# Side-chain swaps in a minibinder against FliJ

The target is the flagellar FliJ protein from Pacificibacter.

Target sequence: MTEASIKIRQLQVLAELKLNTELVRLSEISHEESVPLARLKAIAQEETHHKDNGGFEISQAALSGMDVKWQIWAGREKRSIMSDLARIAQKREDQLVIAKHAFGRTEVLKTLESDAKSKR

Starting binder: LKELIEKLIERGAEIFGVDEEDFPDVEEALEARARSDEEDEDEDEDEEAFILFLIFFLAVELATEFEEDGDEPAVKFIIALIEEVLEEIEEEA

The two are predicted to dock like this:
């Protein structure tokens, strides 16, 4: 019956494809986040390991200030990791706007299709 | 294909009486439709023209986005769909 209804359905297929593409991109950003999170966890575990060794005989490295140098390095590394995480968080927010737009487009097309059906 | 999309945008802007820079946003079109919900939704030719405009606008938006992705088969399909929409509108004029 309606040629407009056919066109609306064709656009729905393409809009769904675009939405899925944008959702995959959002998932990829989540995977990008996993690397700095893993490094942050590794540094935190190493900090715990250093503190747990406080019950043993103090080593020459501890007396020479090796723990202080490591703590300075760890602080700098954490700040760098937090900077990367902030950048990735912004990237996620930008991608979320794009994904929400793609979703809204699919909802508009569903409404248009429903209206076209009602007039039959 | 980008050049074809631009030509179709120009042709549609002339037919629908809008500037290329002022093409309505999808969200703006939804707000206009929501405001009209307070009135009886009688079938008329103005509503059909609005639906065809929305189809054209959404198709142009999708074609642009797929062209940016480099998906030429999708762009070619949507260009054909846009041409069908524009021809339908011109025949009813």
């Amino acid at each position: 019956m309606t040629e407009a209804s056919i066109k609306i359905r064709q656009l729905q297929v393409l809009a769904e494809l675009k939405l899925n593409t944008e959702l995959v991109r959002l998932s990829e950003i989540s995977h990008e986040e996993s690397v700095p999170l893993a490094r942050l966890k590794a540094i935190a575990q190493e900090e715990t390991h250093h503190k747990d060794n406080g019950g043993f005989e103090i080593s020459q490295a501890a007396l020479s200030g090796m723990d202080v140098k490591w703590q300075i390095w760890a602080g700098r590394e954490k700040r760098s990791i937090m900077s990367d995480l902030a950048r990735i968080a912004q990237k996620r927010e930008d991608q979320l706007v794009i994904a929400k737009h793609a979703f809204g487009r699919t909802e508009v097309l569903k409404t248009l299709e429903s209206d076209a059906k009602s007039k039959r | 294909l980008k050049e074809l999309i631009e030509k179709l945008i120009e042709r549609g802007a002339e037919i629908f009486g809008v500037d290329e820079e002022d093409f309505p946003d999808v969200e703006e079109a939804l707000e206009a439709r929501a405001r009209s919900d307070e009135e009886d939704e009688d079938e008329d030719e103005d509503e059909e023209a609005f639906i065809l405009f929305l189809i054209f606008f959404l198709a142009v938006e999708l074609a642009t986005e797929f062209e940016e992705d480099g998906d030429e088969p999708a762009v070619k399909f949507i260009i054909a769909l846009i041409e069908e929409v524009l021809e339908e509108i011109e025949e009813e004029a």

All structures and binding outcomes here come from prediction rather than experiment.

## Leu54 to Gly, Leu62 to Lys

Swapping Leu54 to Gly and Leu62 to Lys makes for a far worse predicted binder than the starting design, which remains the template (the best design so far). In the binder's third helix, Leu54 rests on the target's Leu112, and Leu62 on its Ala15, Lys18 and Arg105. The candidate has no reliable placement, plausibly because glycine removes packing and lysine brings like charges together.

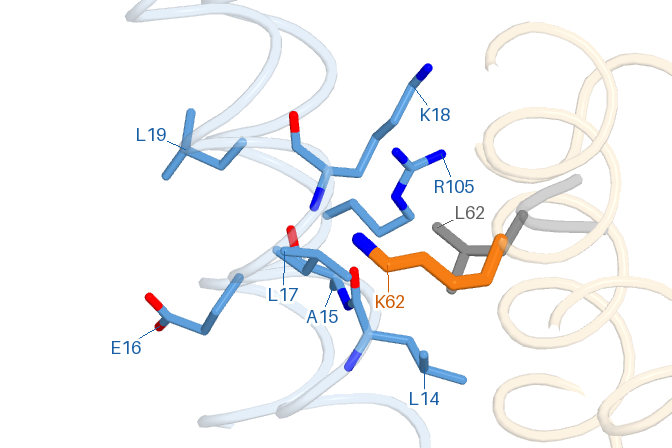
Leu62 to Lys, overlaid on the earlier pose near Ala15, Lys18 and Arg105, with the old side chain gray, the new orange and target residues blue. In every panel, a dashed line is a polar contact in that particular model; some don't hold up in repeat predictions, and the text doesn't count them.

## Glu43 to Lys, Phe66 to Gly

With Glu43 to Lys and Phe66 to Gly, predicted affinity is much lower than the template's, and the pose is uncertain. Glu43 has no steady contact, whereas Phe66 covers the target's Leu14, Leu17 and Lys18. Losing that ring is the likelier cause, though neither swap is tested alone.

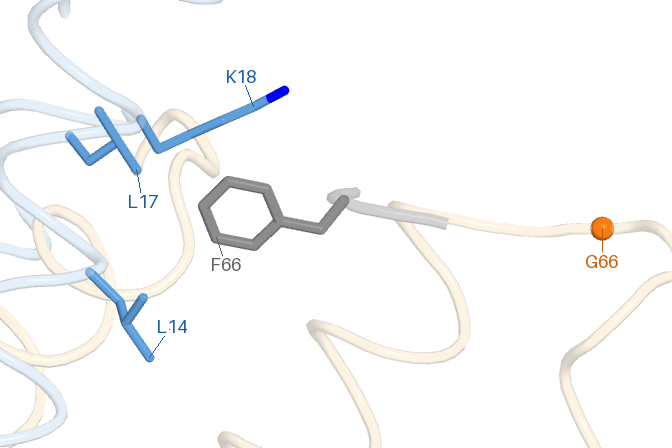
Phe66 to Gly, overlaid on the earlier pose beside Leu14, Leu17 and Lys18.

## Glu61 to Tyr, Glu65 to Leu, Glu84 to Tyr

Under Glu61 to Tyr, Glu65 to Leu and Glu84 to Tyr, modelled engagement wanes sharply, leaving no dependable pose. Glu61 and Glu65 both form salt bridges with the target's Arg105, which neutral replacements cannot do. Glu84 only grazes its Lys7.

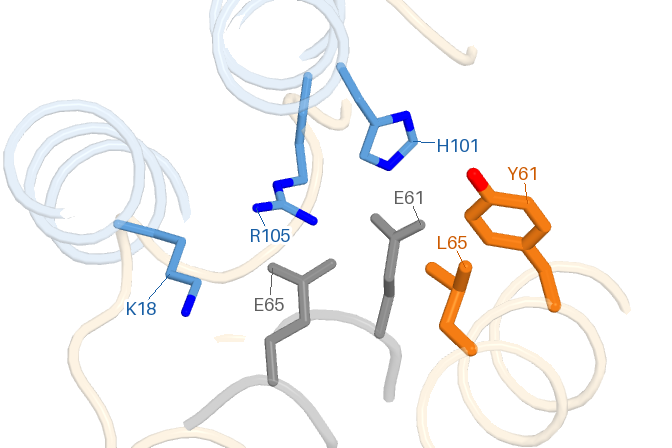
Glu61 to Tyr and Glu65 to Leu, overlaid on the earlier pose near Lys18, His101 and Arg105.

## Ile55 to Asn

According to the prediction, the Ile55 to Asn candidate binds far worse than the template. Ile55 nestles among the target's Ala4, Lys7, Ile8 and Leu11. The candidate cannot be placed with confidence, suggesting that this largely nonpolar patch tolerates a polar amide poorly.

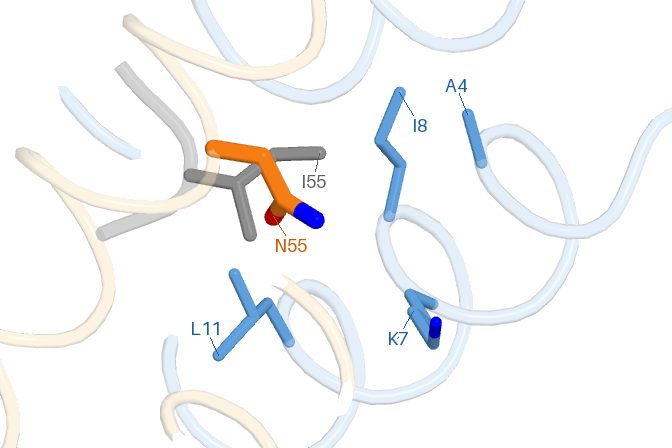
Ile55 to Asn beside Ala4, Lys7, Ile8 and Leu11.

## Leu30 to Phe, Glu47 to Leu, Leu62 to Tyr

With Leu30 to Phe, Glu47 to Leu and Leu62 to Tyr applied, predicted binding is reduced and the arrangement unresolved. Leu30 lies against the target's Val108, and Glu47 pairs with its Lys119. The lost charge, or crowding by either new ring, could be responsible.

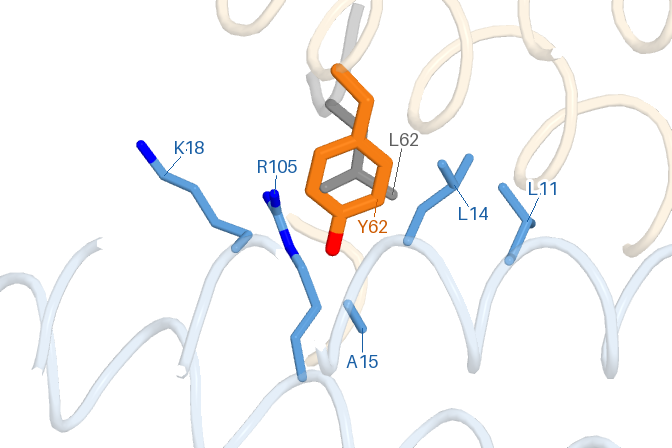
Leu62 to Tyr near Ala15, Lys18 and Arg105.

## Ile55 to Gly, Glu61 to Gln, Glu88 to Met

Combining Ile55 to Gly, Glu61 to Gln and Glu88 to Met makes for a worse predicted binder, without a trustworthy pose. Glycine gives up Ile55's packing, while the other swaps remove the charges that pair with the target's Arg105 and Lys7. Their effects cannot be separated.

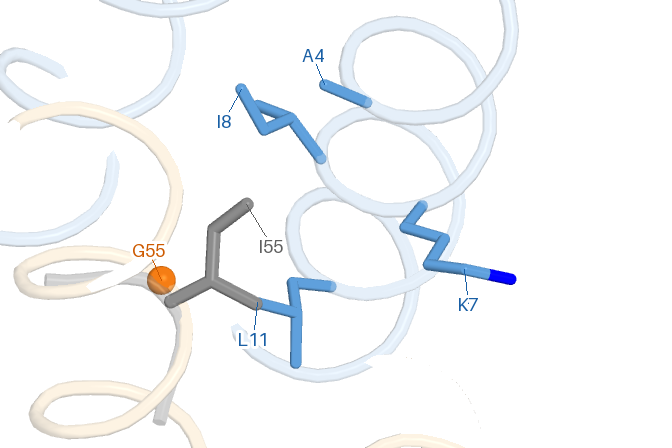
Ile55 to Gly beside Ala4, Lys7, Ile8 and Leu11.

## Leu54 to His, Asp69 to Trp

For Leu54 to His with Asp69 to Trp, computed affinity is lower than the template's, and no clear pose emerges. Histidine is probably a poorer partner for the target's Leu112, and tryptophan cannot reproduce Asp69's salt bridges to its Lys18 and Arg25.

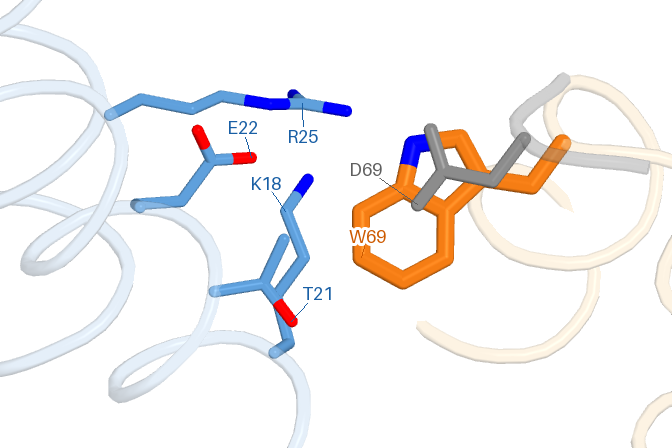
Asp69 to Trp near Lys18, Thr21, Glu22 and Arg25.

## Arg33 to Val, Glu43 to Arg

After Arg33 to Val and Glu43 to Arg, predicted engagement wanes and placement becomes doubtful. Neither original residue steadily touches the target, so the contacts do not explain this result.

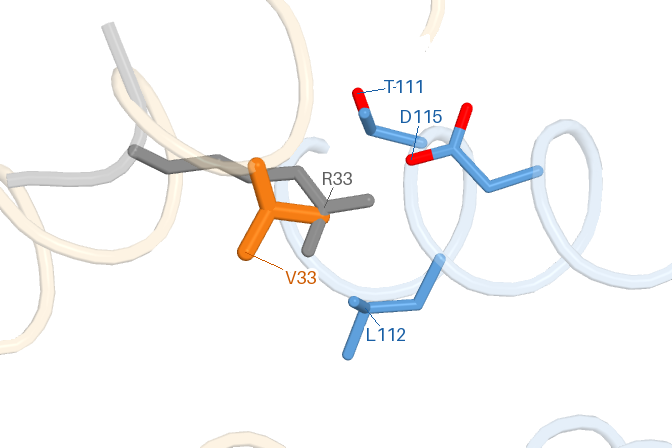
Arg33 to Val, overlaid on the earlier pose near Thr111, Leu112 and Asp115.

## Glu65 to Lys, Asp69 to Pro

The candidate carrying Glu65 to Lys and Asp69 to Pro is predicted to bind far worse, with no settled pose. Both swaps remove acids facing the target's basic cluster of Lys18, Arg25 and Arg105. Lysine may add repulsion, and proline may distort the helix.

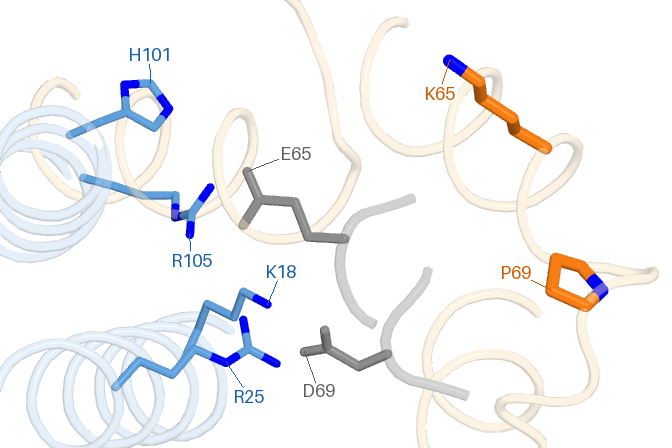
Glu65 to Lys and Asp69 to Pro, overlaid on the earlier pose near Lys18, Arg25 and Arg105.

## Glu43 to Ile, Ala59 to Ser

With Glu43 to Ile and Ala59 to Ser, modelled binding is greatly reduced and the pose unreliable. Serine may be too polar where Ala59 meets the target's Leu11. However, all three candidates replacing Glu43 fare poorly, so that residue may matter indirectly.

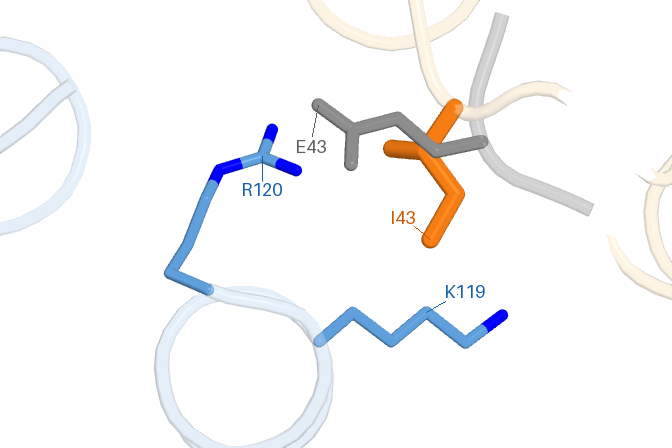
Glu43 to Ile near Lys119 and Arg120.

## Glu61 to Leu, Leu62 to Ile

Swapping Glu61 to Leu and Leu62 to Ile makes for a far worse predicted binder, whose position is unclear. Leucine can neither hydrogen-bond to the target's His101 nor pair with its Arg105, as Glu61 does. Isoleucine stays hydrophobic at 62, but its branching may fit less well. The starting design is still the template.

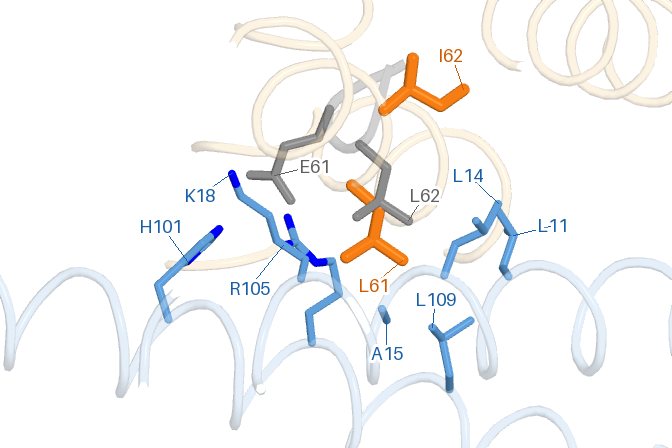
Glu61 to Leu and Leu62 to Ile, overlaid on the earlier pose near Lys18, His101 and Arg105.

## Ala34 to Val

For Ala34 to Val, predicted affinity is higher, and this candidate becomes the template. Neither residue at this second-helix position holds a steady target contact here, but the binder's Leu62 now also reaches the target's Leu14. The benefit may come from a subtle change in seating.

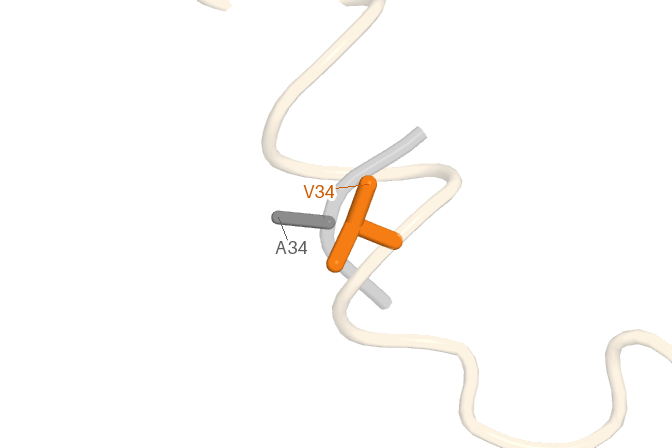
Ala34 to Val, with no target residue near enough to draw.

## Ile78 to Ser, Val85 to Thr

With Ile78 to Ser and Val85 to Thr, modelled engagement intensifies, and both swaps enter the template. These fourth-helix positions previously packed against the target's Leu14 and Lys7, respectively, and now merely brush them. Meanwhile, the binder's Leu58 replaces Ala59 against the target's Leu11. Repacking may help, but the contacts do not clearly explain the gain.

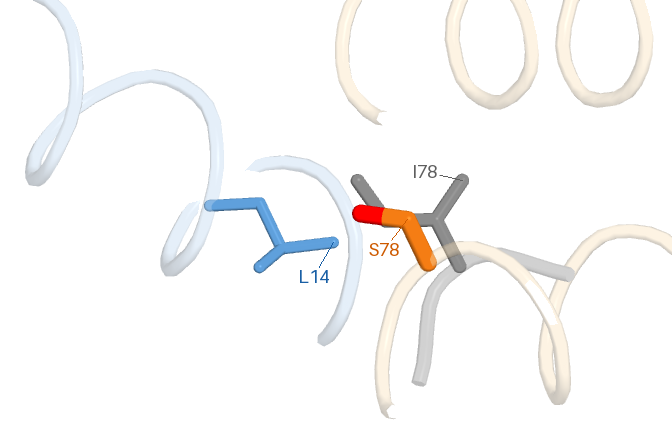
Ile78 to Ser beside Leu14.

## Asp19 to Ser, Phe53 to Ile, Leu58 to Met

According to the prediction, Asp19 to Ser, Phe53 to Ile and Leu58 to Met together bind better than the template, and all are carried forward. Positions 19 and 53 have no lasting target contact before or after. Met58 keeps leucine's partners, the target's Leu11, Arg105 and Leu109, while the binder's Ile51 takes over from Ile55 against the target's Ile8. Methionine's flexibility may improve the fit, though no swap can be credited individually.

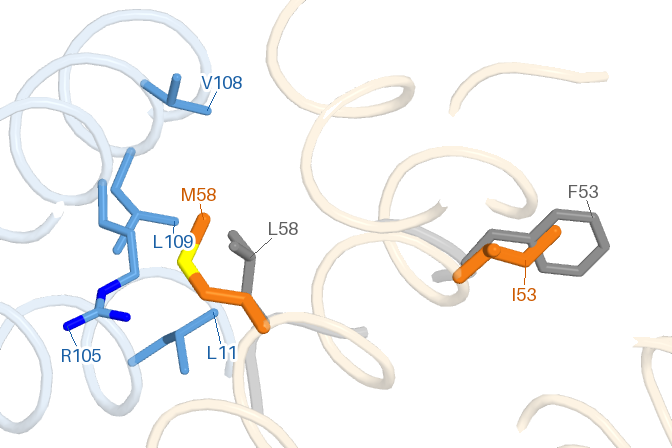
Leu58 to Met and Phe53 to Ile, with Leu11, Arg105, Val108 and Leu109.

## Asp40 to Arg, Asp42 to Leu, Ile55 to Val

With Asp40 to Arg, Asp42 to Leu and Ile55 to Val applied, predicted binding is roughly maintained, and the template stands. In a binder loop, Arg40 gains a salt bridge to the target's Asp115 and a backbone hydrogen bond with its Lys119, while position 42 stays out of contact. Val55 keeps isoleucine's packing on the target's Lys7 and Leu11. The added contacts bring no evident net benefit.

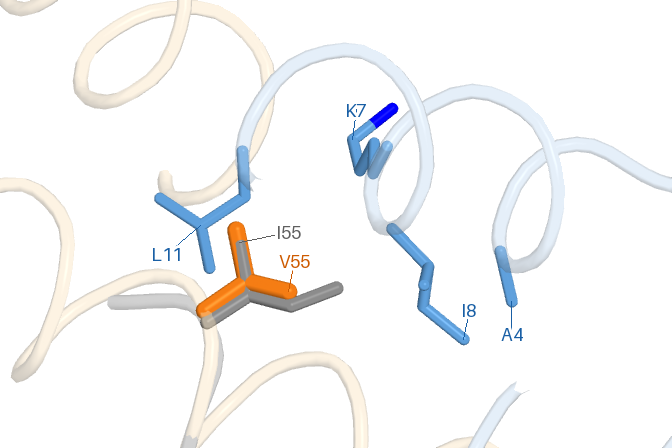
Ile55 to Val beside Ala4, Lys7, Ile8 and Leu11.

## Glu65 to Tyr

Against the target, Glu65 to Tyr makes for a far worse predicted binder and is not kept. Tyrosine packs along the target's Lys18, Thr21 and Glu22 and hydrogen-bonds to its Glu22 and Arg25, but forfeits the salt bridge to Arg105. That arginine parts from the binder's Leu62 and gains salt bridges with the binder's Glu27 and Glu31, while Glu61 loses the target's His101. Glu65 therefore seems to hold this region in place, consistent with the leucine and lysine candidates.

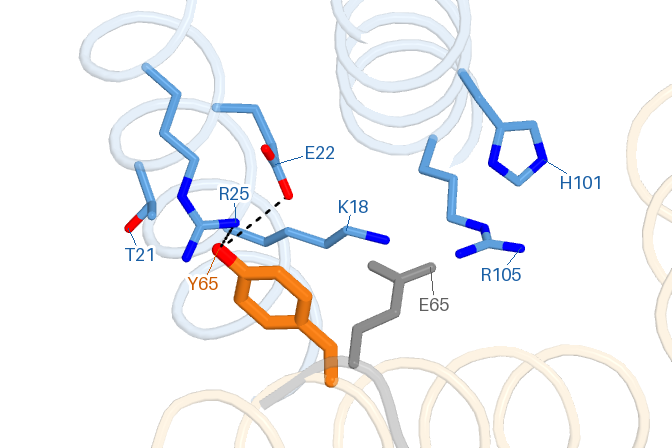
Glu65 to Tyr near Lys18, Glu22, Arg25 and Arg105.

## Ile55 to Val

For Ile55 to Val alone, computed affinity is similar, and the template is unchanged. Valine retains the target's Lys7 and Leu11, and the binder's Glu88 adds packing against that lysine. Taken with the asparagine and glycine candidates, this suggests that position 55 needs a nonpolar side chain but can spare one carbon.

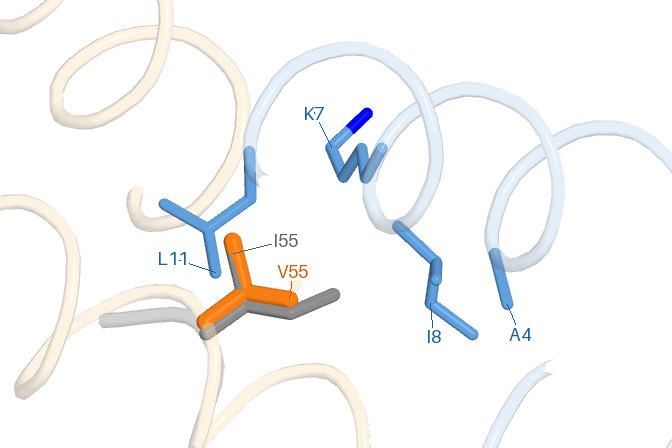
Ile55 to Val with Ala4, Lys7, Ile8 and Leu11.

## The resulting design

The best design carries Asp19 to Ser, Ala34 to Val, Phe53 to Ile, Leu58 to Met, Ile78 to Ser and Val85 to Thr. It is predicted to bind far better than the starting design, with a confidently modelled interface in which Val34 now contacts the target's Val108, Thr111 and Leu112.

Final binder: LKELIEKLIERGAEIFGVSEEDFPDVEEALEARVRSDEEDEDEDEDEEAFILILIFFMAVELATEFEEDGDEPAVKFSIALIEETLEEIEEEA

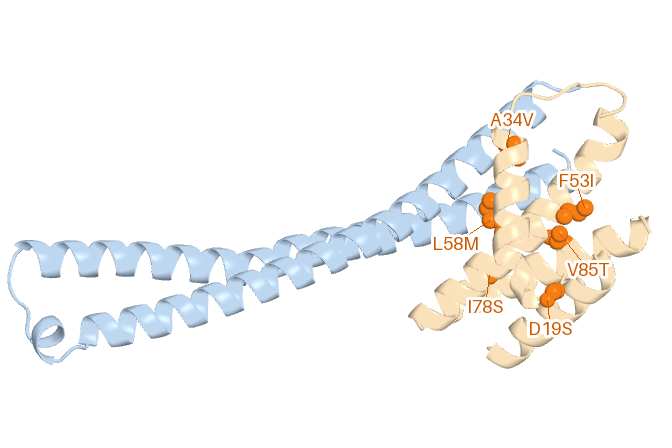
The final complex, with the target pale blue, the binder pale orange and side chains differing from the start as orange spheres.

## What FliJ wants from a binder

The predictions favor a hydrophobic face on the binder's third helix: Leu54, Ile or Val at 55, Met or Leu at 58, Leu62 and Phe66. These cover the target's Leu11, Leu14, Leu17, Leu109 and Leu112, supported by the binder's Val34, Ile51, Phe77 and Leu81. Positions 78 and 85 accept small polar residues.

Around this face, the models favor acids: Glu61 and Glu65 for the target's Arg105, Asp69 for its Lys18 and Arg25, Glu47 for its Lys119 and Glu88 for its Lys7.

The clearest swaps to avoid, each tested alone, are Ile55 to Asn and Glu65 to Tyr. Combined swaps also argue, less firmly, against glycine or polar residues in the hydrophobic face, against replacing Leu62 or Glu43, and against removing the acids that meet the target's basic side chains.